The target is a DinB-like domain-containing protein from Bacillaceae.

Target sequence: MTYAAFSFARMANEQIIQTIPAEKHDIIPAGFKNSVHWNYGHLLVIADHVLGHAPTFEKTIPKGYYHPFAKGSSPLQWTDKVPSIETLQEAAAKQKQAAEKLVEESGGADKAVPFTLHGHSFQTVDELFSFVAFHEGMHYRTLLHYSNVFSN

Starting minibinder sequence: MTVKERLEDKLGIYYEDFLELLREHFGDKAVERLKELVEEAKTEEQYKKAKAYMREHYDQIFGS

Here is the predicted structure of the unmutated complex.
Amino acid sequence: MTYAAFSFARMANEQIIQTIPAEKHDIIPAGFKNSVHWNYGHLLVIADHVLGHAPTFEKTIPKGYYHPFAKGSSPLQWTDKVPSIETLQEAAAKQKQAAEKLVEESGGADKAVPFTLHGHSFQTVDELFSFVAFHEGMHYRTLLHYSNVFSN
Amino acid sequence: MTVKERLEDKLGIYYEDFLELLREHFGDKAVERLKELVEEAKTEEQYKKAKAYMREHYDQIFGS
Repeated sequence: MTYAAFSFARMANEQIIQTIPAEKHDIIPAGFKNSVHWNYGHLLVIADHVLGHAPTFEKTIPKGYYHPFAKGSSPLQWTDKVPSIETLQEAAAKQKQAAEKLVEESGGADKAVPFTLHGHSFQTVDELFSFVAFHEGMHYRTLLHYSNVFSN
Repeated sequence: MTVKERLEDKLGIYYEDFLELLREHFGDKAVERLKELVEEAKTEEQYKKAKAYMREHYDQIFGS
């Protein structure tokens, strides 16, 4: 069951973000391209997109979040359409409920619309959660680096 | 519902936002191809072709 890995990664990311002082959430640390705020929005958008390949998954992330938190975007180019961290926390809560509902209503072997990246195809509910858990683990590592940088 | 609105609802991103991302990651030719597919989409099969093109590139953008 890969839901537990997703659930842990999300909890760990949210805890590390809470540990980082709020006044640091919009700072881009030296050597990085993005902020805590961007990384949090990015987690939510990727999970929404990937889990949205499951036909019964209720996508809860607003359409307008995708552009400011996309790969290659930066807080340096943000406009007045970017949700706050507090708004992202509300979106995260709704997404957790949707993910729990997907788990309750689906078997892990249930087929999804294939999510294909780098020639690898993720084709079941369980495989979608596996990718999201992996991806959120990468961002947890990034946020740990931010926590270390901001502590010094 | 327009073809653009169907795509937005299905894929969860505003069409114009997606065009900007598509241009940034894959260039002007990819944008022109998607616009062509969308403009030509009159049948369900043509809609599905536009959706598949959009989803294919979308997965590459939002898979990292």

Every structure and binding outcome here comes from computation, not measurement.

## Design 1: E20D

What does shortening an acid in binder helix 2 do? E20D leaves the prediction about level, so the starting design remains the reference, the best so far. E20 hydrogen-bonds to target H67, while D20 only grazes it, suggesting that the bond matters little.

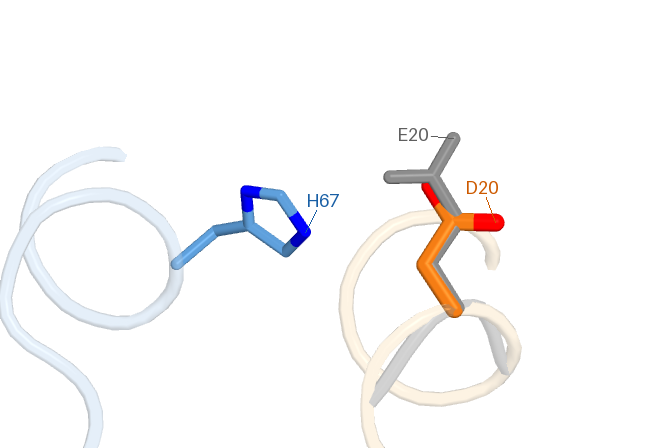
Binder swap E20D beside target H67, with the old side chain gray, the new one orange and the target residue blue. Dashes in these pictures mark polar contacts in a single prediction; the text goes by what most predictions agree on, which may be fewer bonds.

## Design 2: K4E

Does reversing a charge in binder helix 1 matter? K4E comes out ahead in the prediction and becomes the reference. Neither side chain has a lasting contact with the target, so the contacts do not explain the gain.

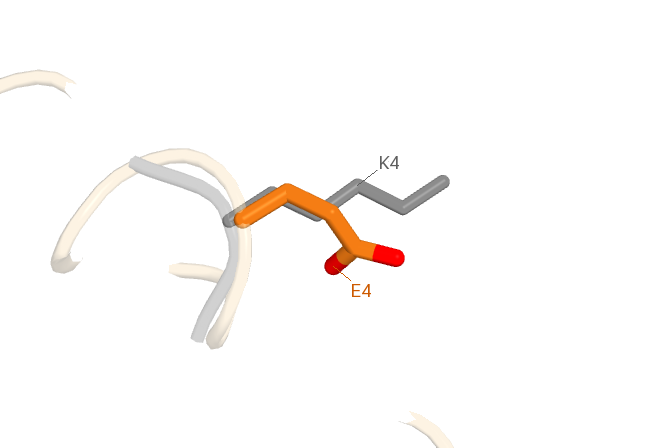
Binder swap K4E, with no target residue close enough to draw.

## Design 3: F62A

What happens when binder helix 4 gives up a phenyl ring? F62A is predicted to bind better and is kept. F62 lies against target V45, I46, H49, Y66 and A70, whereas A62 only brushes I46, H49 and H135. Binder D59 also loses a hydrogen bond to the backbone of target T116. These losses offer no clear reason for the improvement.

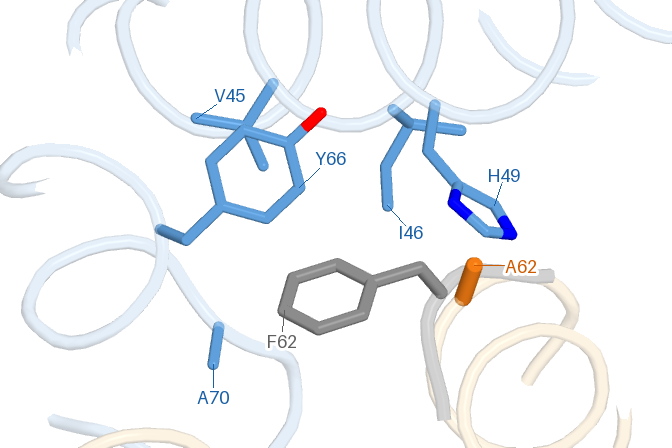
Binder swap F62A with target V45, I46, H49, Y66 and A70.

## Design 4: D59I

Can a branched hydrocarbon replace the aspartate in binder helix 4? D59I is far inferior by the score and is dropped. D59 hydrogen-bonds to target H49 and H53 and rests against F115; with I59, the binder cannot be placed reliably. Isoleucine's side chain cannot form those bonds, a likely cause.

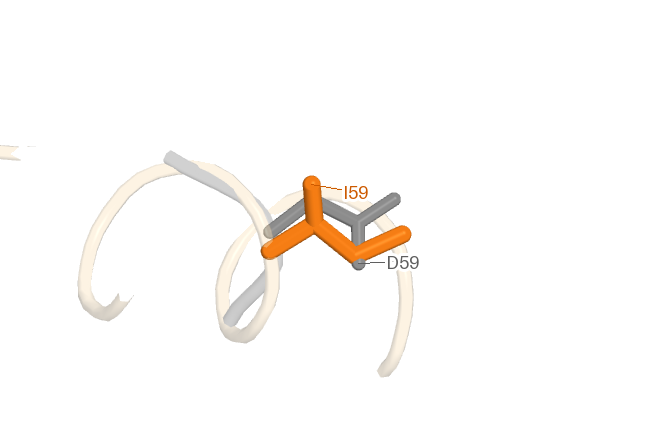
Binder swap D59I, with the old binder overlaid on the new pose.

## Design 5: D59H

How does a polar ring fare in the same place? D59H comes out far behind in the prediction, and the reference stands. The model finds no dependable arrangement for the complex. Polarity alone seems insufficient: target H49 and H53 probably favor a compact, negatively charged hydrogen-bond acceptor.

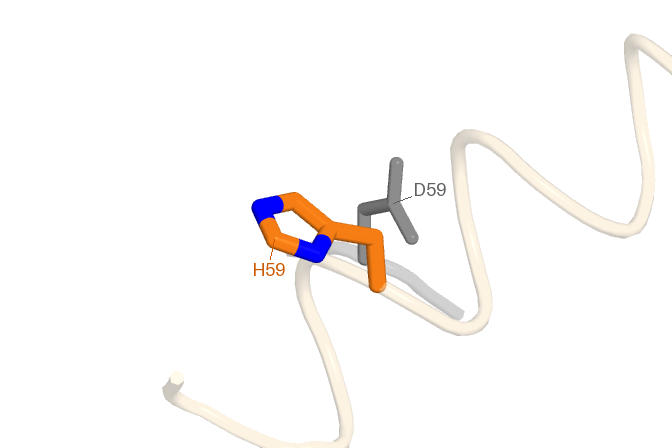
Binder swap D59H, with the old binder overlaid on the new pose.

## Design 6: Y58M

What if the neighboring tyrosine becomes methionine? Y58M is predicted to stabilize the complex and joins the reference. Both side chains sit against target H49 and Y66. Since the partners are unchanged, flexible, nonpolar methionine may simply fit them more comfortably than a rigid ring.

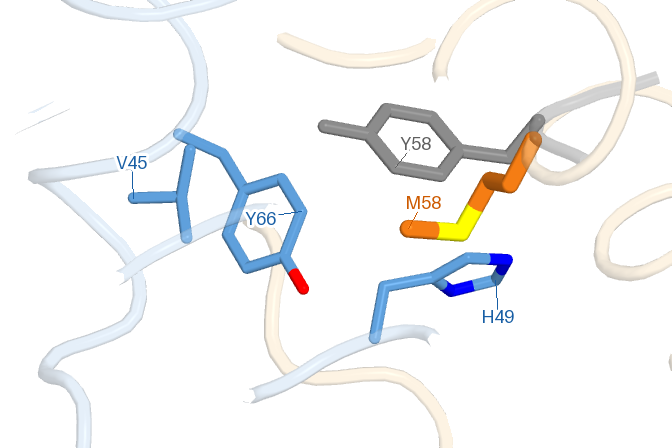
Binder swap Y58M with target V45, H49 and Y66.

## Design 7: E8Y, L11E, D59V

How do swaps in binder helices 1 and 4 combine? E8Y, L11E and D59V together are predicted to bind far worse, and none is kept. In the reference, E8 touches target K63, L11 makes a backbone hydrogen bond to target K59, and D59 bonds to target H49, H53 and T116. The variant's placement is uncertain. Earlier swaps make D59V the main suspect, though it is not isolated here.

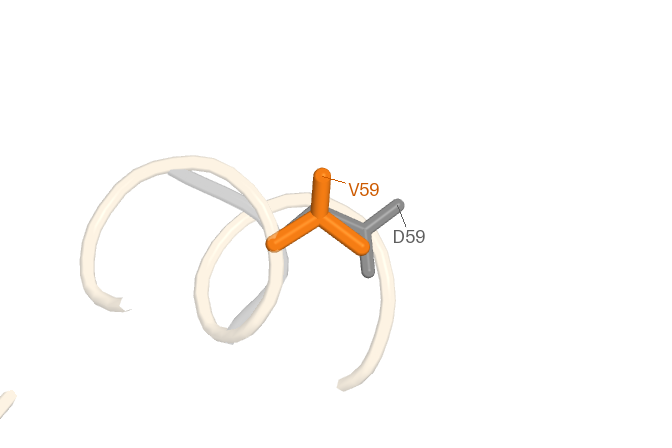
Binder swap D59V, with the old binder overlaid on the new pose.

## Design 8: E24K

What follows a charge reversal in binder helix 2? E24K scores about the same and is not retained. E24 has no persistent partner, while K24 lies against target G72 and hydrogen-bonds to its backbone. An added contact need not improve a design.

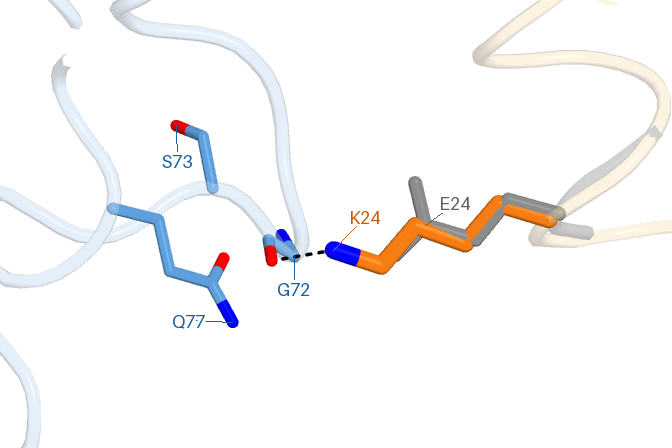
Binder swap E24K with target G72, S73 and Q77.

## Design 9: G12R, Q60L, G63Q

What if two binder loop glycines gain side chains while helix 4 gains a leucine? G12R, Q60L and G63Q are predicted to destabilize the complex greatly and are discarded. The original contacts are light: G12 with target K59, P62, K63 and Y66, Q60 with target L117, and G63 with target K71, L117 and H118. No trustworthy pose emerges afterward. A loop may need glycine's flexibility, but the effects cannot be separated.

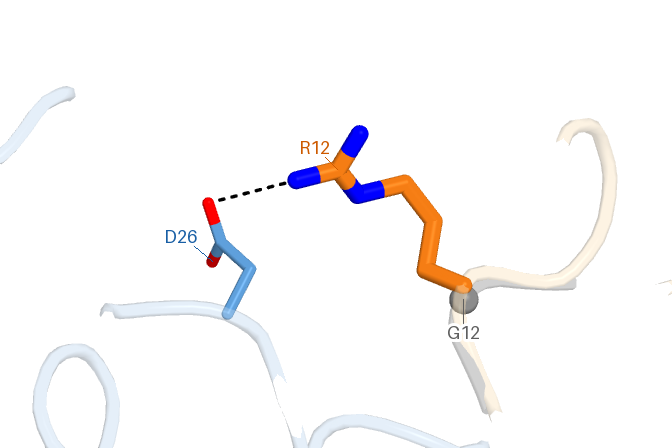
Binder swap G12R with target D26, the old binder overlaid on the new pose.

## Design 10: E20D

Does the shorter acid behave differently in the current reference? E20D again makes little difference to the prediction and is left out. As before, a hydrogen bond to target H67 fades to a faint contact.

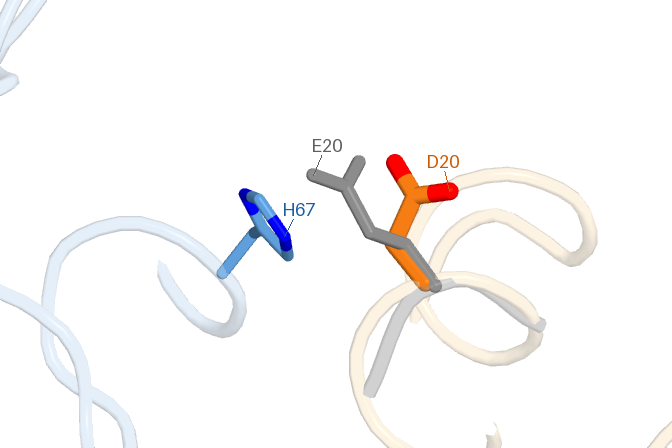
Binder swap E20D beside target H67.

## Design 11: K10Y, H25Q, G63Y

What do two tyrosines and a glutamine bring? The design with K10Y, H25Q and G63Y is inferior by the score, so the reference holds. In helix 1, Y10 skims target K59, as K10 does, and also V113. In helix 2, Q25 keeps the hydrogen bond to the backbone of target K71 but loses histidine's packing there. Y63 gains a backbone hydrogen bond to target K71 and settles against L117, H118, F131 and M138. The lost packing or lost glycine flexibility may outweigh these additions.

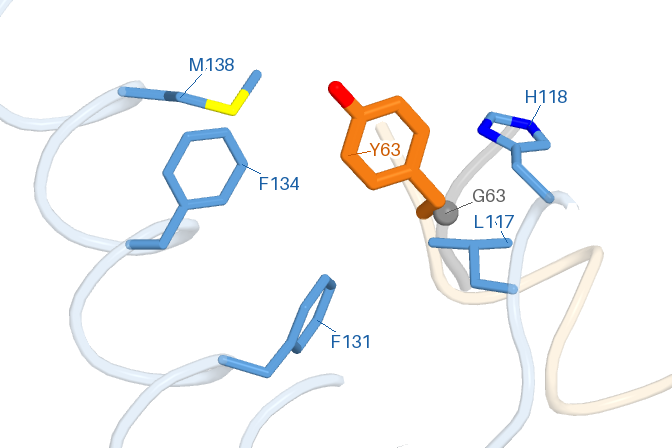
Binder swap G63Y with target L117, H118, F131, F134 and M138.

## Design 12: D17K, R55K, Q60M

How does the binder respond when helices 2 and 4 change together? D17K, R55K and Q60M fall far behind in the prediction and are set aside. Beforehand, D17 meets target H67, R55 lies along target H53 and V113, and Q60 grazes target L117. The new pose is too uncertain to interpret. Reversing the charge beside H67 or removing arginine's broad tip could contribute, but neither is tested alone.

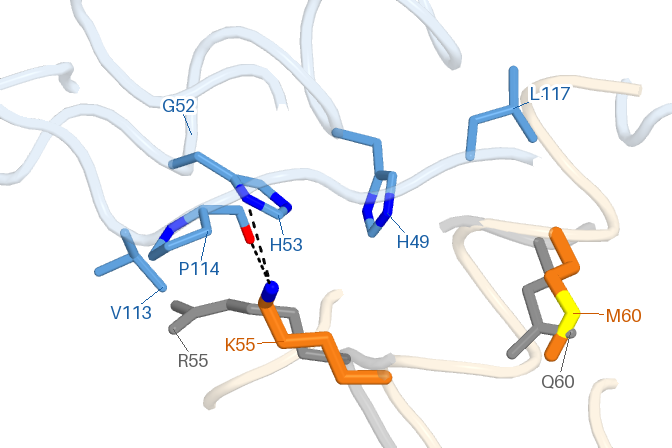
Binder swaps R55K and Q60M with target H49, G52, H53, V113, P114 and L117.

## Design 13: K10D

Does an acid in binder helix 1 suit a nearby target lysine? K10D roughly ties with the reference in the prediction and is not adopted. Both residues make only glancing contact with target K59, probably too little for charge to count.

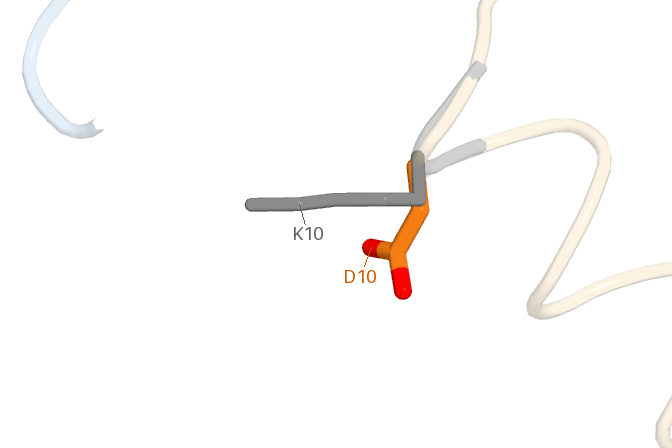
Binder swap K10D, with no target residue close enough to draw.

## Design 14: L11F, E20D, A62F

What if two phenylalanines accompany the shorter acid? L11F, E20D and A62F together are superior by the score and form the new reference. F11 keeps the backbone hydrogen bond to target K59, and D20 gives up the bond to target H67. Where A62 rests only on target I46, F62 again covers V45, I46, H49, Y66 and A70. Binder R55 loses its packing against target H53.

Removing this same ring helps in design 3. It may fit better beside binder M58 than beside Y58, or F11 may supply the gain; no design separates these possibilities.

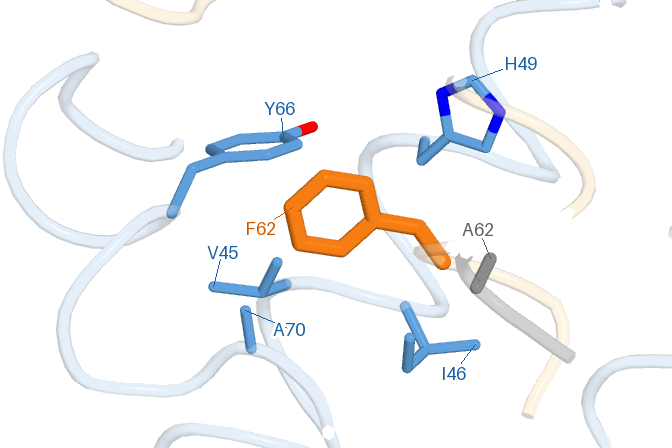
Binder swap A62F with target V45, I46, H49, Y66 and A70.

## Design 15: F11A, R55E, M58G

What comes of trimming two side chains and reversing a charge? With F11A, R55E and M58G, the design is predicted to bind worse and is dropped. A11 preserves the backbone bond to target K59, but E55 loses hold of target V113. G58 barely reaches target H49, where M58 covers both H49 and Y66. Lost packing plausibly explains the decline, despite a new hydrogen bond from binder Q60 to the backbone of target T116.

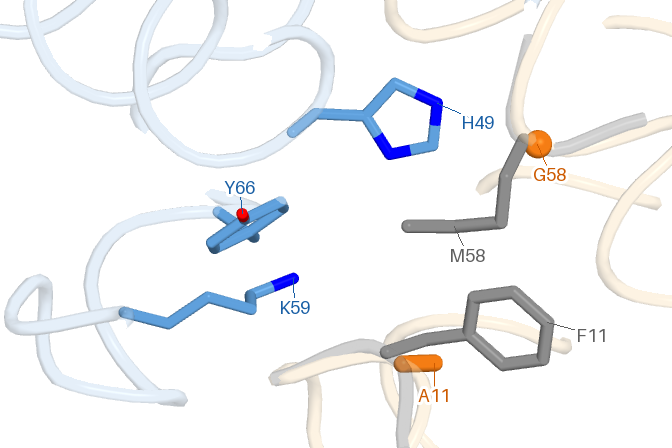
Binder swaps F11A and M58G with target H49, K59 and Y66.

## Design 16: K10E, Y47F, S64L

How does a nonpolar tail fare alongside two helix swaps? K10E, Y47F and S64L leave predicted binding about unchanged, and the reference stays. Binder position 10 still skims target K59, and position 47 has no steady partner either way. Position 64 trades a hydrogen bond to target K71 for packing against L117 and M138, possibly an even exchange.

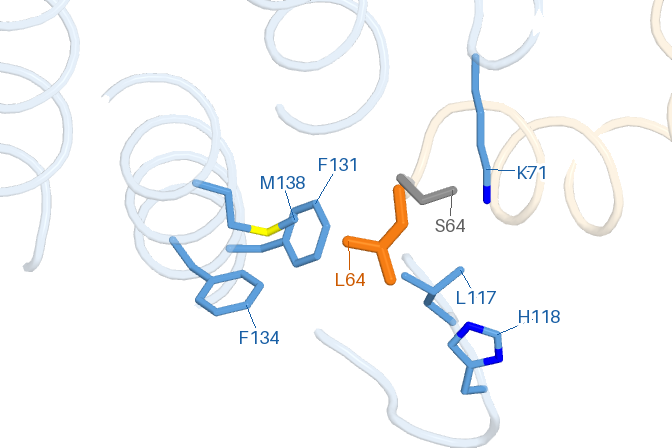
Binder swap S64L with target K71, L117, H118, F131, F134 and M138.

## Design 17: K10D, G12E, F62W

What do two acids and a larger ring do? K10D, G12E and F62W are predicted to destabilize the complex sharply and are not kept. D10 stays in light contact with target K59, while E12 presses on target K59 and K63, which glycine only brushes. W62 retains phenylalanine's partners and adds a hydrogen bond to the backbone of target Y66. Binder E8 loses its packing against target K63, and binder Q60 gains a bond to the backbone of target T116. Since K10D alone is neutral earlier, loop strain or tryptophan's bulk seems a likelier cause.

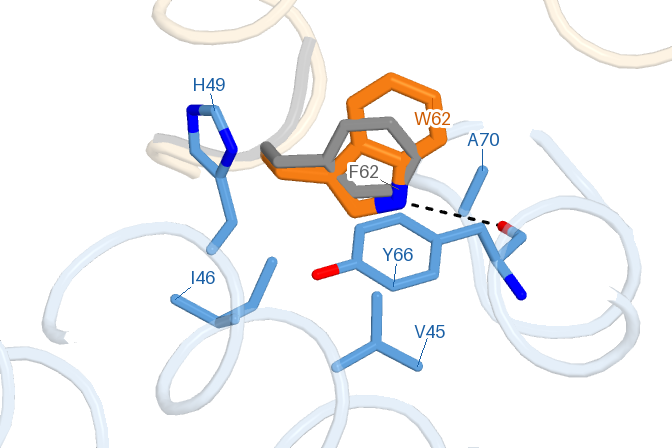
Binder swap F62W with target V45, I46, H49, Y66 and A70.

## Design 18: D9S

Can serine stand in for an acid in binder helix 1? D9S comes out about even in the prediction, leaving the reference in place. The salt bridge to target K63 gives way to a slight contact. Competition from water may limit that bridge's value.

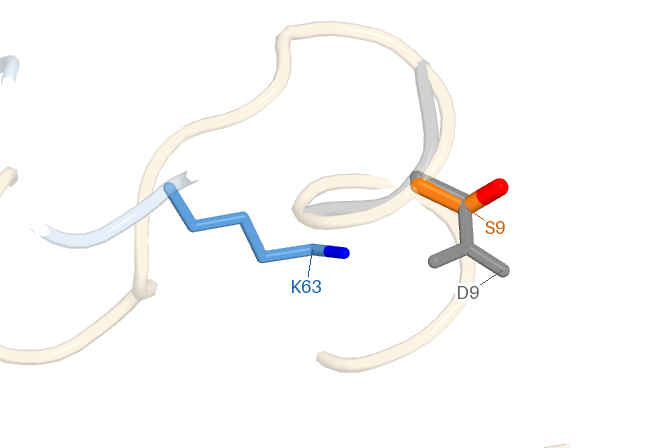
Binder swap D9S beside target K63.

## What the predictions favor

Design 14 is the best overall and is predicted to bind far better than the start. It carries K4E, L11F, E20D and Y58M, with F62 restored.

Final sequence: MTVEERLEDKFGIYYEDFLDLLREHFGDKAVERLKELVEEAKTEEQYKKAKAYMREHMDQIFGS

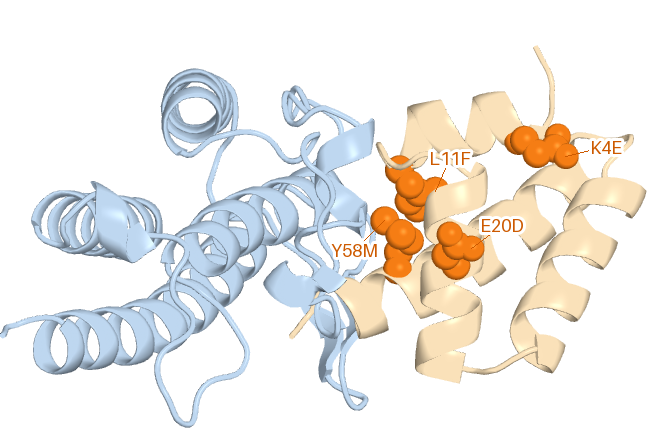
The final complex, with the target pale blue, the binder pale orange and side chains that differ from the start as orange spheres.

The predictions most clearly favor aspartate at binder position 59, hydrogen-bonded to target H49 and H53. Nearby in helix 4, they prefer methionine to tyrosine at 58, against target H49 and Y66. Binder F62 covers the patch around target V45 and I46, although alanine does better while Y58 is present.

Binder D17, L21 and H25 extend the interface across target H67, A70 and K71, and binder R55 meets target V113. The predictions also favor binder E4, for no evident reason, and tolerate the single swaps tried at 9, 10, 20 and 24.

Above all, they argue against replacing D59. On the weaker evidence of combined swaps, they also discourage enlarging binder G12 or G63, altering D17, H25 or R55, and placing glycine at 58 or tryptophan at 62.